The binder covers a face of a bacterial ribosomal subunit interface protein that is built mainly from a helix and a strand, with help from nearby loops. The surface is mixed: greasy patches lie among histidine, lysine, arginine and acidic side chains. The binder is a 94-residue miniprotein.

Target sequence: MQNPLEITYHDIPHNATVEAVIRQKFEKLRTASPNVTKCHVVLERLSKHHHKANMACARLDLKIAHFEDIVITEKCLEDTASLKSAVLKIFKHGLDLAHKHKQRRADHKRLPLRDLVAEEPVAAGEEE
Starting binder sequence: GEKEIFIRVKSLKEAIEKLPKDGKHPIKLKLSDGDKAKIYPFKKDGKYYLNIVFDSMSTYLIFLEEKKELKKKLSKKLGIKEEDIEIKAIYENQ

Predicted complex (target, then binder):
Amino acid sequence: MQNPLEITYHDIPHNATVEAVIRQKFEKLRTASPNVTKCHVVLERLSKHHHKANMACARLDLKIAHFEDIVITEKCLEDTASLKSAVLKIFKHGLDLAHKHKQRRADHKRLPLRDLVAEEPVAAGEEE
Amino acid sequence: GEKEIFIRVKSLKEAIEKLPKDGKHPIKLKLSDGDKAKIYPFKKDGKYYLNIVFDSMSTYLIFLEEKKELKKKLSKKLGIKEEDIEIKAIYENQ
Repeated sequence: MQNPLEITYHDIPHNATVEAVIRQKFEKLRTASPNVTKCHVVLERLSKHHHKANMACARLDLKIAHFEDIVITEKCLEDTASLKSAVLKIFKHGLDLAHKHKQRRADHKRLPLRDLVAEEPVAAGEEE
Repeated sequence: GEKEIFIRVKSLKEAIEKLPKDGKHPIKLKLSDGDKAKIYPFKKDGKYYLNIVFDSMSTYLIFLEEKKELKKKLSKKLGIKEEDIEIKAIYENQ
């Protein structure tokens, strides 16, 4: 039996409480969206500079058979409560995207492509 | 009327060349319908990795469905071989 759930920590402490929420939400996702074959959750600290409040990110990668991987991110503070909230959001959006993708396939109709217009370049180094 | 996703080649190419390619300095894109996206360029081992972050689920899914054709068009407009570009599309909540 392959392991359909992978959890990775980048520059952020392991967190058993957040991991338990991830595993609970994965089981619900698996039941609701059987077309999802693998799930990878990454918890990551975004700043290398020391601050009183560090930013973090929760990422959900969903592998769906015969389709491009779906990737969802949520930025948050590094504390346990904020990480739990971010995990809930990425799984909620993952379910919604998997459903919308399935509906688009069922319709056999591709929506029109949208124009993508780049704005003028901004000064290097700007970050928000 | 279906519309093709395109990026003004001069402005995007110049921005990619000018910005640090560490995946942390976005190029902001404005779609013709008012939706927004961000490109985070990252360069490693001679390859360009373009993480494109969308805030609309419908636009994100359209991009994923057309990714192969869009990669081909981006490669041509940027003057970078397809084999030297990887595109990863990401959905990020508002």

Two binder elements did most of the work in the starting model. On helix 2, M57, Y60, L61, L64 and E65 met the target's F67, E68 and the helix residues from H93 to R104, with a salt bridge from E65 to R104. On strand 5, Y91 paired backbone to backbone with the target's V71 and T73, beside I90 and E92. Farther off, L31, S32 and E66 reached the target's R110 to L116. Both the structures and the verdicts below are computed: a model's estimate of the interface, not a laboratory measurement, decided how each design fared.

The first design carried I5V and I7Y, both on strand 1. It was predicted to be neutral, so the start remained the baseline. Neither position had a lasting target contact before or after. Elsewhere, S32 lost its side-chain hydrogen bond to the backbone of the target's D115 while E92 gained a contact with K75, changes that had little net effect.

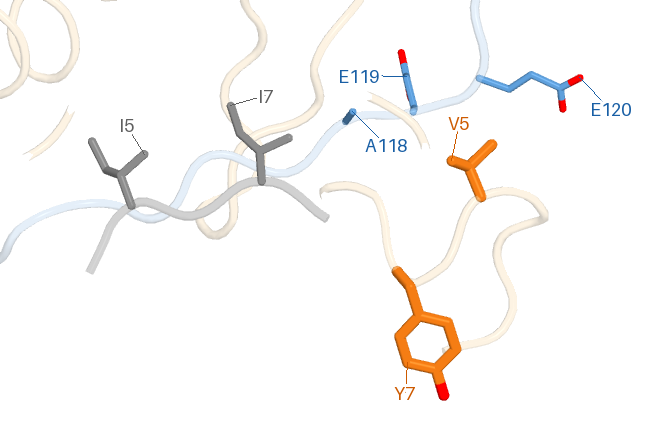
Close-up of I5V and I7Y, old side chains in gray, new ones in orange and the target's A118, E119 and E120 in blue, with the old binder laid onto the new pose. These views use one predicted model apiece and draw its polar contacts as dashes; some don't hold up in repeat predictions, and the text doesn't count them.

The next design combined I7N on strand 1, E66S on helix 2 and E92R on strand 5. It was a poorer predicted binder, and the baseline was kept. S66 still touched the target's L113 but lost the salt bridge to R110. R92 gave up a hydrogen bond to T73 and rested against V71, while I90 lost both of its contacts as the binder shifted. Replacing two acids near a partly basic surface may have hurt, though the three changes cannot be separated.

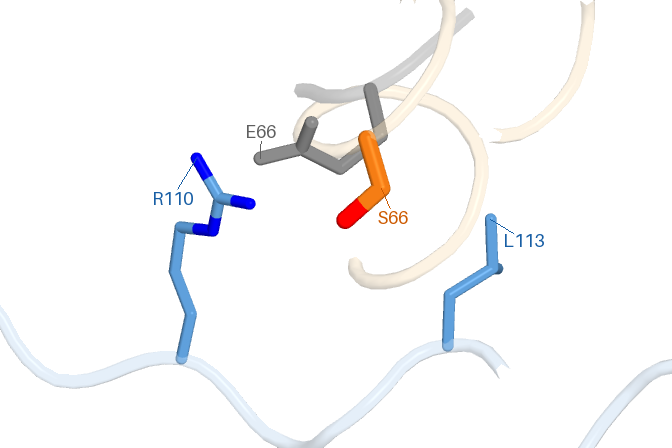
Close-up of E66S, with the target's R110 and L113.

F6L, on strand 1, was then paired with Y91L, on strand 5. The pair was predicted to be strongly deleterious, leaving the baseline untouched. F6 had made no steady target contact, whereas Y91 had touched the target's I72, H93 and L97. The model found no dependable arrangement for the variant, so its new contacts cannot be read. Leucine's lack of an aromatic ring is a likely part of the problem.

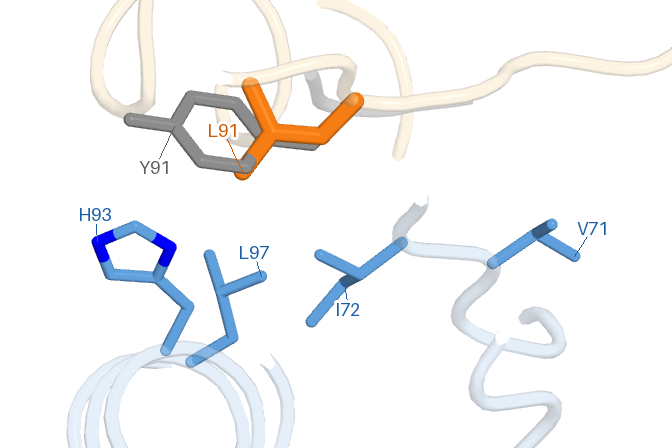
Close-up of Y91L, with the target's V71, I72, H93 and L97.

I5L on strand 1 came together with T59Q on helix 2. This design was about as good a predicted binder as the baseline, which did not change. L5 only grazed the target's G125 and E127, and Q59 grazed P112. The binder shifted, and S32 lost its hydrogen bond to D115 while E66 lost its contacts with R110 and L113. That the prediction held steady suggests these outlying contacts contributed little.

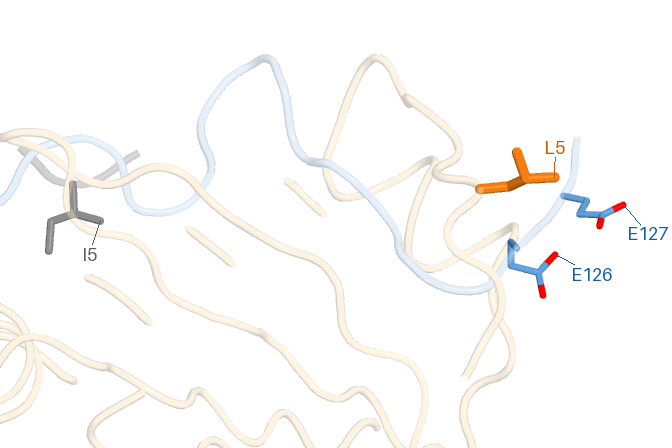
Close-up of I5L, with the target's E126 and E127 and the old binder laid onto the new pose.

E4K, in a loop, was tried with L61P, in the middle of helix 2. The result was a far poorer predicted binder, and the baseline stood. K4 came only lightly near the target's A124. L61 had filled a pocket of contacts with F67, L97, K100, H101 and R104; P61 kept only L97. Proline fits poorly inside a helix, which probably contributed, and the binder moved enough to lose L31's contact with L116 as well.

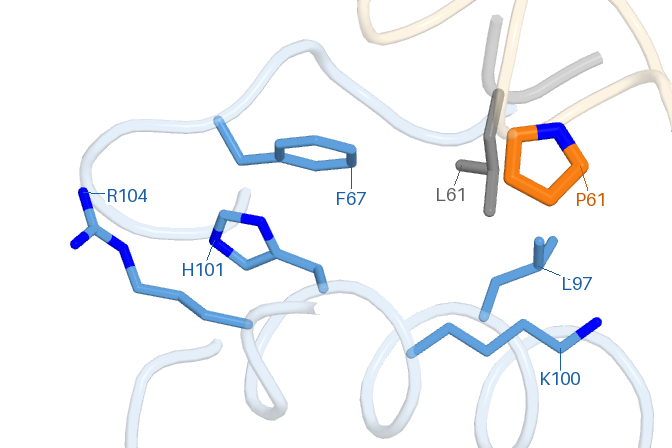
Close-up of L61P, with the target's F67, L97, K100, H101 and R104.

The following design held L31E on strand 2 with Y60W and L61A on helix 2. It was predicted to be markedly deleterious, so nothing was carried forward. In the baseline, L31 touched the target's L116, Y60 touched L97 and used its side chain to hydrogen-bond the backbone of V71, and L61 made its broad set of contacts. No reliable placement emerged for the variant. Alanine is too small to replace leucine's contacts, a plausible cause, but the blame cannot be divided among the three.

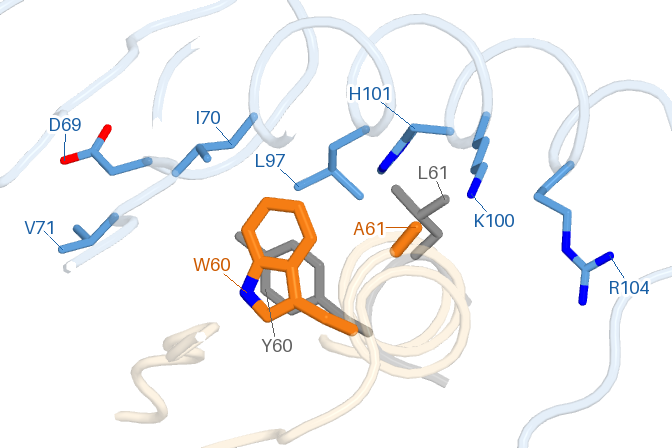
Close-up of L61A and Y60W, with the target's D69, I70, V71, L97, K100, H101 and R104.

I7F on strand 1 accompanied another Y91L on strand 5. Again the design was a far poorer predicted binder than the baseline, which was retained. F7 gained a backbone hydrogen bond with the target's R114. L91 kept its backbone pairing with V71 and T73 and its contact with I72, but lost H93 and L97. The missing aromatic side chain is the likeliest explanation, since the backbone pairing survived.

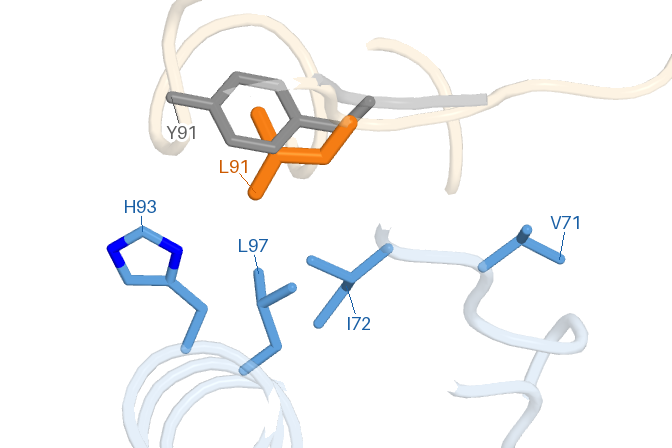
Close-up of Y91L in the design that also carried I7F, with the target's V71, I72, H93 and L97.

S32K, in a loop, was combined with M57Q, on helix 2. This was a better predicted binder, and both substitutions entered the baseline. K32 lost the hydrogen bonds to D115 and merely skimmed R114 and D115. Q57 gave up M57's contact with D96 but kept L97 and gained hydrogen bonds to H93 and K100. A polar side chain probably suits those polar neighbors better than methionine did, although the two substitutions were not tested apart.

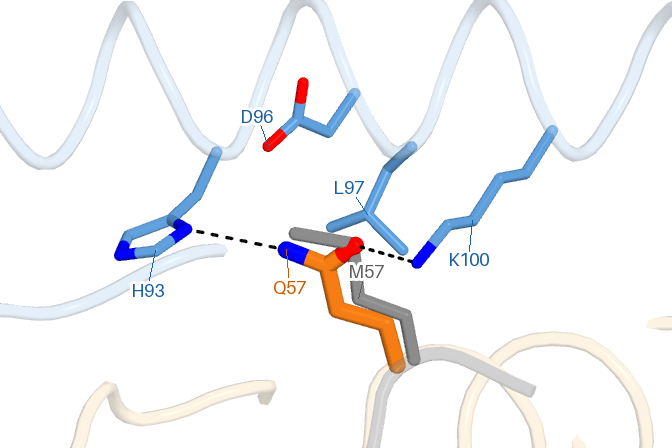
Close-up of M57Q, with the target's H93, D96, L97 and K100.

On this new baseline, I62Q on helix 2 joined I90W and Y91V on strand 5. The design was predicted to be severely deleterious, and the baseline held. I62 had lightly touched the target's R104, L111 and L113; I90 had sat against V71 and T73; Y91 had its usual contacts with I72, H93 and L97. The variant's placement was too uncertain to interpret. Valine, small and without a ring, could not replace tyrosine's reach, but that is only one of three possible causes.

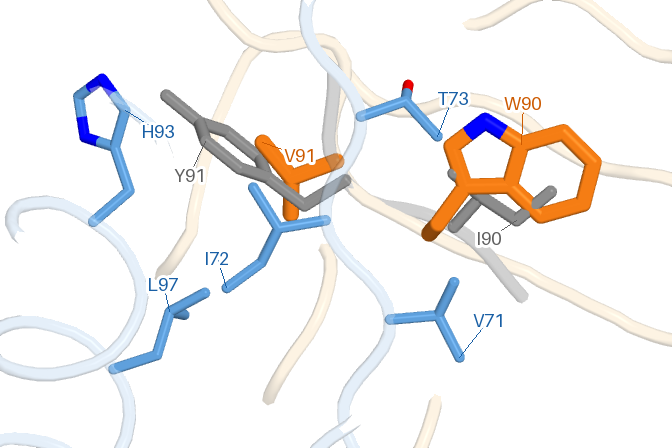
Close-up of Y91V and I90W, with the target's V71, I72, T73, H93 and L97 and the variant laid onto the earlier design's pose.

E14D on helix 1, K30L on strand 2 and D35S on strand 3 were introduced together. The design was predicted to be beneficial, and all three substitutions were kept. Positions 14 and 35 had no steady target contact in either version. K30 had brushed the target's acidic E119 and E120; L30 brushed only E119. E66 also lost its salt bridge to R110. The contacts do not explain the gain.

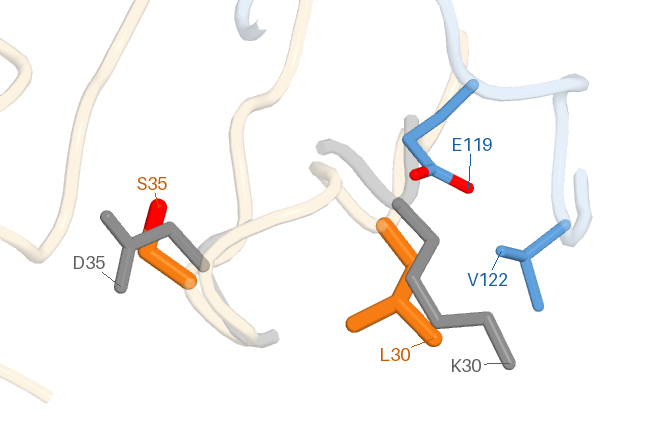
Close-up of K30L and D35S, with the target's E119 and V122.

L30R and L31R, neighbors on strand 2, were combined with E65Y on helix 2. This made a far poorer predicted binder, and the baseline was unchanged. L30 had lightly touched the target's E119, L31 had met L116, and E65 had touched F67 while forming a salt bridge with R104. No trustworthy placement was found afterward. Tyrosine cannot supply the negative charge that paired with R104, a probable cost, though the two arginines may share the blame.

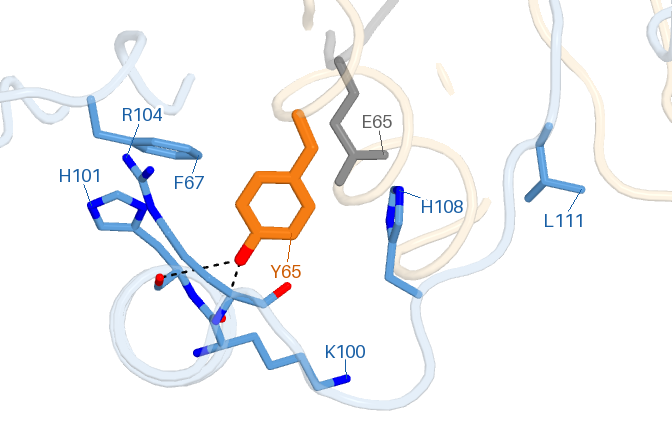
Close-up of E65Y, with the target's F67, K100, H101, R104, H108 and L111.

L31F on strand 2 was tested with Y40E on strand 3. The design was a better predicted binder and became the baseline. F31 lost L31's contact with the target's L116, and E40 lost a faint touch on E127. As the binder shifted, V9 and L12 also left P121, and K28 lost a backbone hydrogen bond with V122. With contacts only lost, the improvement has no evident explanation at the interface.

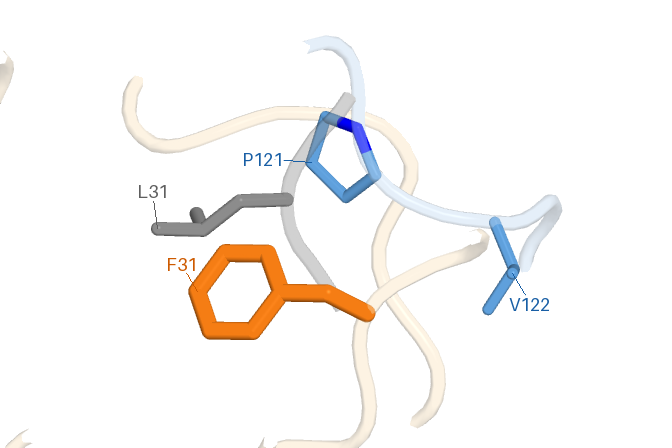
Close-up of L31F, with the target's P121 and V122 and the old binder laid onto the new pose.

K10N, in a loop, was grouped with S58G and L61Y on helix 2. It was predicted to be strongly deleterious, so the baseline was retained. K10 had only grazed the target's A124, and S58 had made no steady contact, while L61 still held F67, L97, K100, H101 and R104. The variant had no dependable placement. Tyrosine is larger and more polar than leucine and may not fit there, but its companions leave this open.

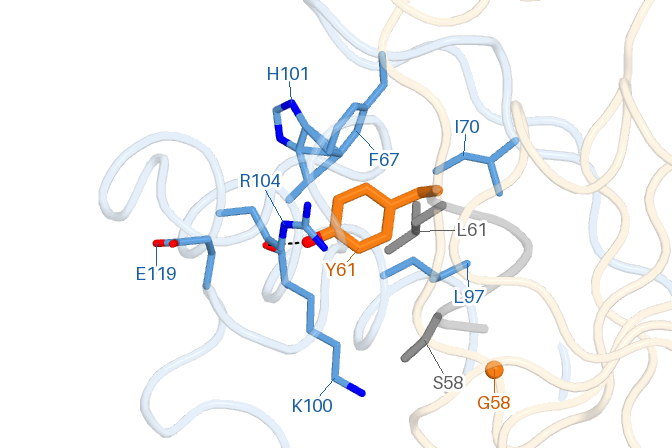
Close-up of L61Y and S58G, with the target's F67, I70, L97, K100, H101, R104 and E119.

F6Y and R8D on strand 1 were joined by F31P on strand 2. The outcome was a far poorer predicted binder, and the baseline did not move. Y6 made a slight contact with the target's L116, D8 lost R8's slight contact with E127, and position 31 touched nothing steadily before or after. Proline often disrupts strands, so damage to the binder's own fold is a reasonable suspicion.

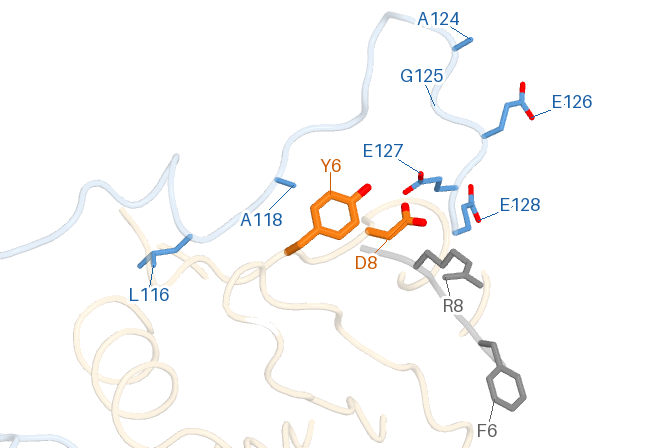
Close-up of R8D and F6Y, with the target's L116, A118, A124, G125, E126, E127 and E128.

R8K on strand 1 was paired with D14F on helix 1. The pair was predicted to be deleterious and was not carried forward. K8 kept the positive charge but lost the light touch on the target's E127, and position 14 stayed clear of the target. The binder shifted, yet these contacts give no clear reason for the decline.

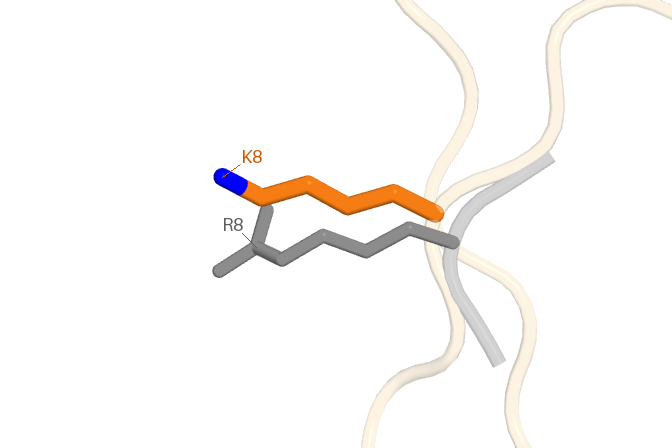
Close-up of R8K, with the old binder laid onto the new pose and no target residue near enough to be drawn.

K18P on helix 1 came with A89G on strand 5. It was a poorer predicted binder, and the baseline remained. K18 and its replacement were both away from the target, while A89 and G89 each just reached V71. With contacts at these positions essentially unchanged, a helix disturbed by proline is a plausible cause.

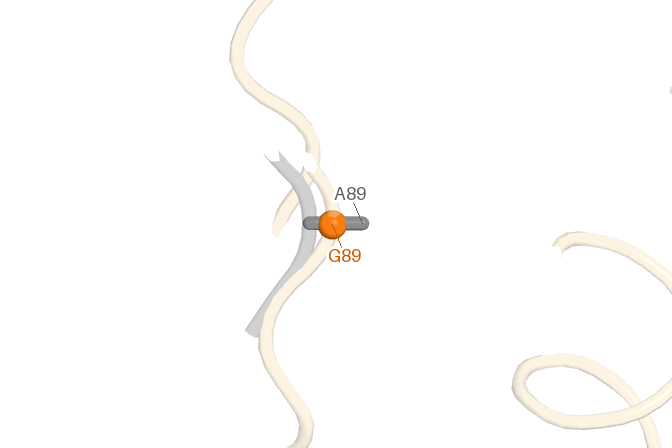
Close-up of A89G, with no target residue near enough to be drawn.

I62L and K67M both fell on helix 2. Together they were predicted to be highly deleterious, and the baseline was kept. I62 now rested against the target's E119, whereas L62 only skimmed R104. K67 had formed a salt bridge with E68; M67 still touched E68 but had no charge to pair with it. That lost pairing probably mattered, though the change at 62 may have too.

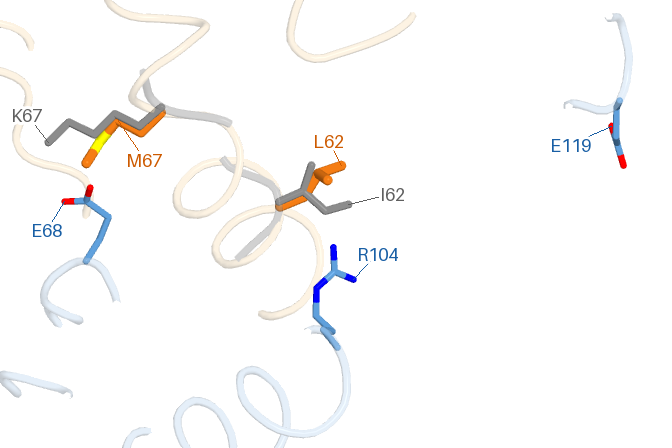
Close-up of I62L and K67M, with the target's E68, R104 and E119.

R8D on strand 1 was combined with V9K in the adjoining loop. The design was a poorer predicted binder, so the baseline stayed in place. D8 lost the light contact with the target's E127, while K9 gained faint ones with V117, A118 and E119. A negative charge at position 8 is probably unwelcome near the acidic E127.

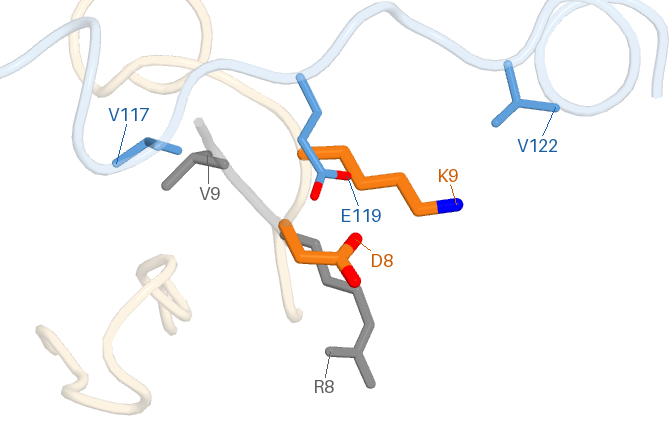
Close-up of V9K and R8D, with the target's V117, E119 and V122 and the old binder laid onto the new pose.

The best design overall was therefore the one that carried S32K, M57Q, E14D, K30L, D35S, L31F and Y40E, and it was a far better predicted binder than the start.

Final binder sequence: GEKEIFIRVKSLKDAIEKLPKDGKHPIKLLFKDGSKAKIEPFKKDGKYYLNIVFDSQSTYLIFLEEKKELKKKLSKKLGIKEEDIEIKAIYENQ

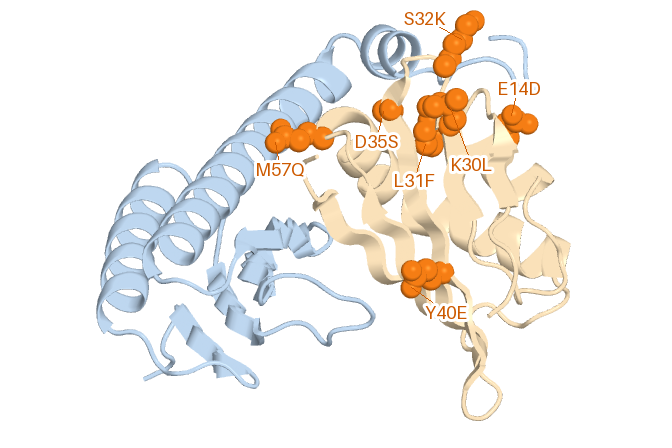
The whole final complex, target in pale blue and binder in pale orange, with the side chains that differ from the start shown as orange spheres.

What this target wants, as far as the predictions go, is a binder anchored by one helix and one strand. On the helix, position 61 favors leucine against F67, L97, K100, H101 and R104; proline, alanine and tyrosine all appeared in far poorer designs, though always with other changes. Position 57 favors a polar side chain such as glutamine, able to hydrogen-bond H93 and K100 while touching L97. An acid at 65 suits R104, and a base at 67 suits E68. Y60 and I62 also look worth keeping, on thinner evidence.

On the strand, position 91 favors tyrosine. Leucine, twice, and valine came with large predicted losses, and backbone pairing with V71 and T73 did not rescue the leucine variant in which it could be seen. I90 and E92 support that edge through V71 and T73.

Contacts near D115 and L116 seem more expendable, since designs that lost them at positions 31 and 32 improved. That is not a license for anything there: glutamate, arginine and proline at 31 all appeared in far poorer designs. Arginine is the safer choice at position 8, where aspartate and lysine both accompanied declines. Finally, the predictions favor keeping proline out of the binder's helices and strands; all three designs that introduced it there fared worse, even when the residue replaced had no steady contact with the target.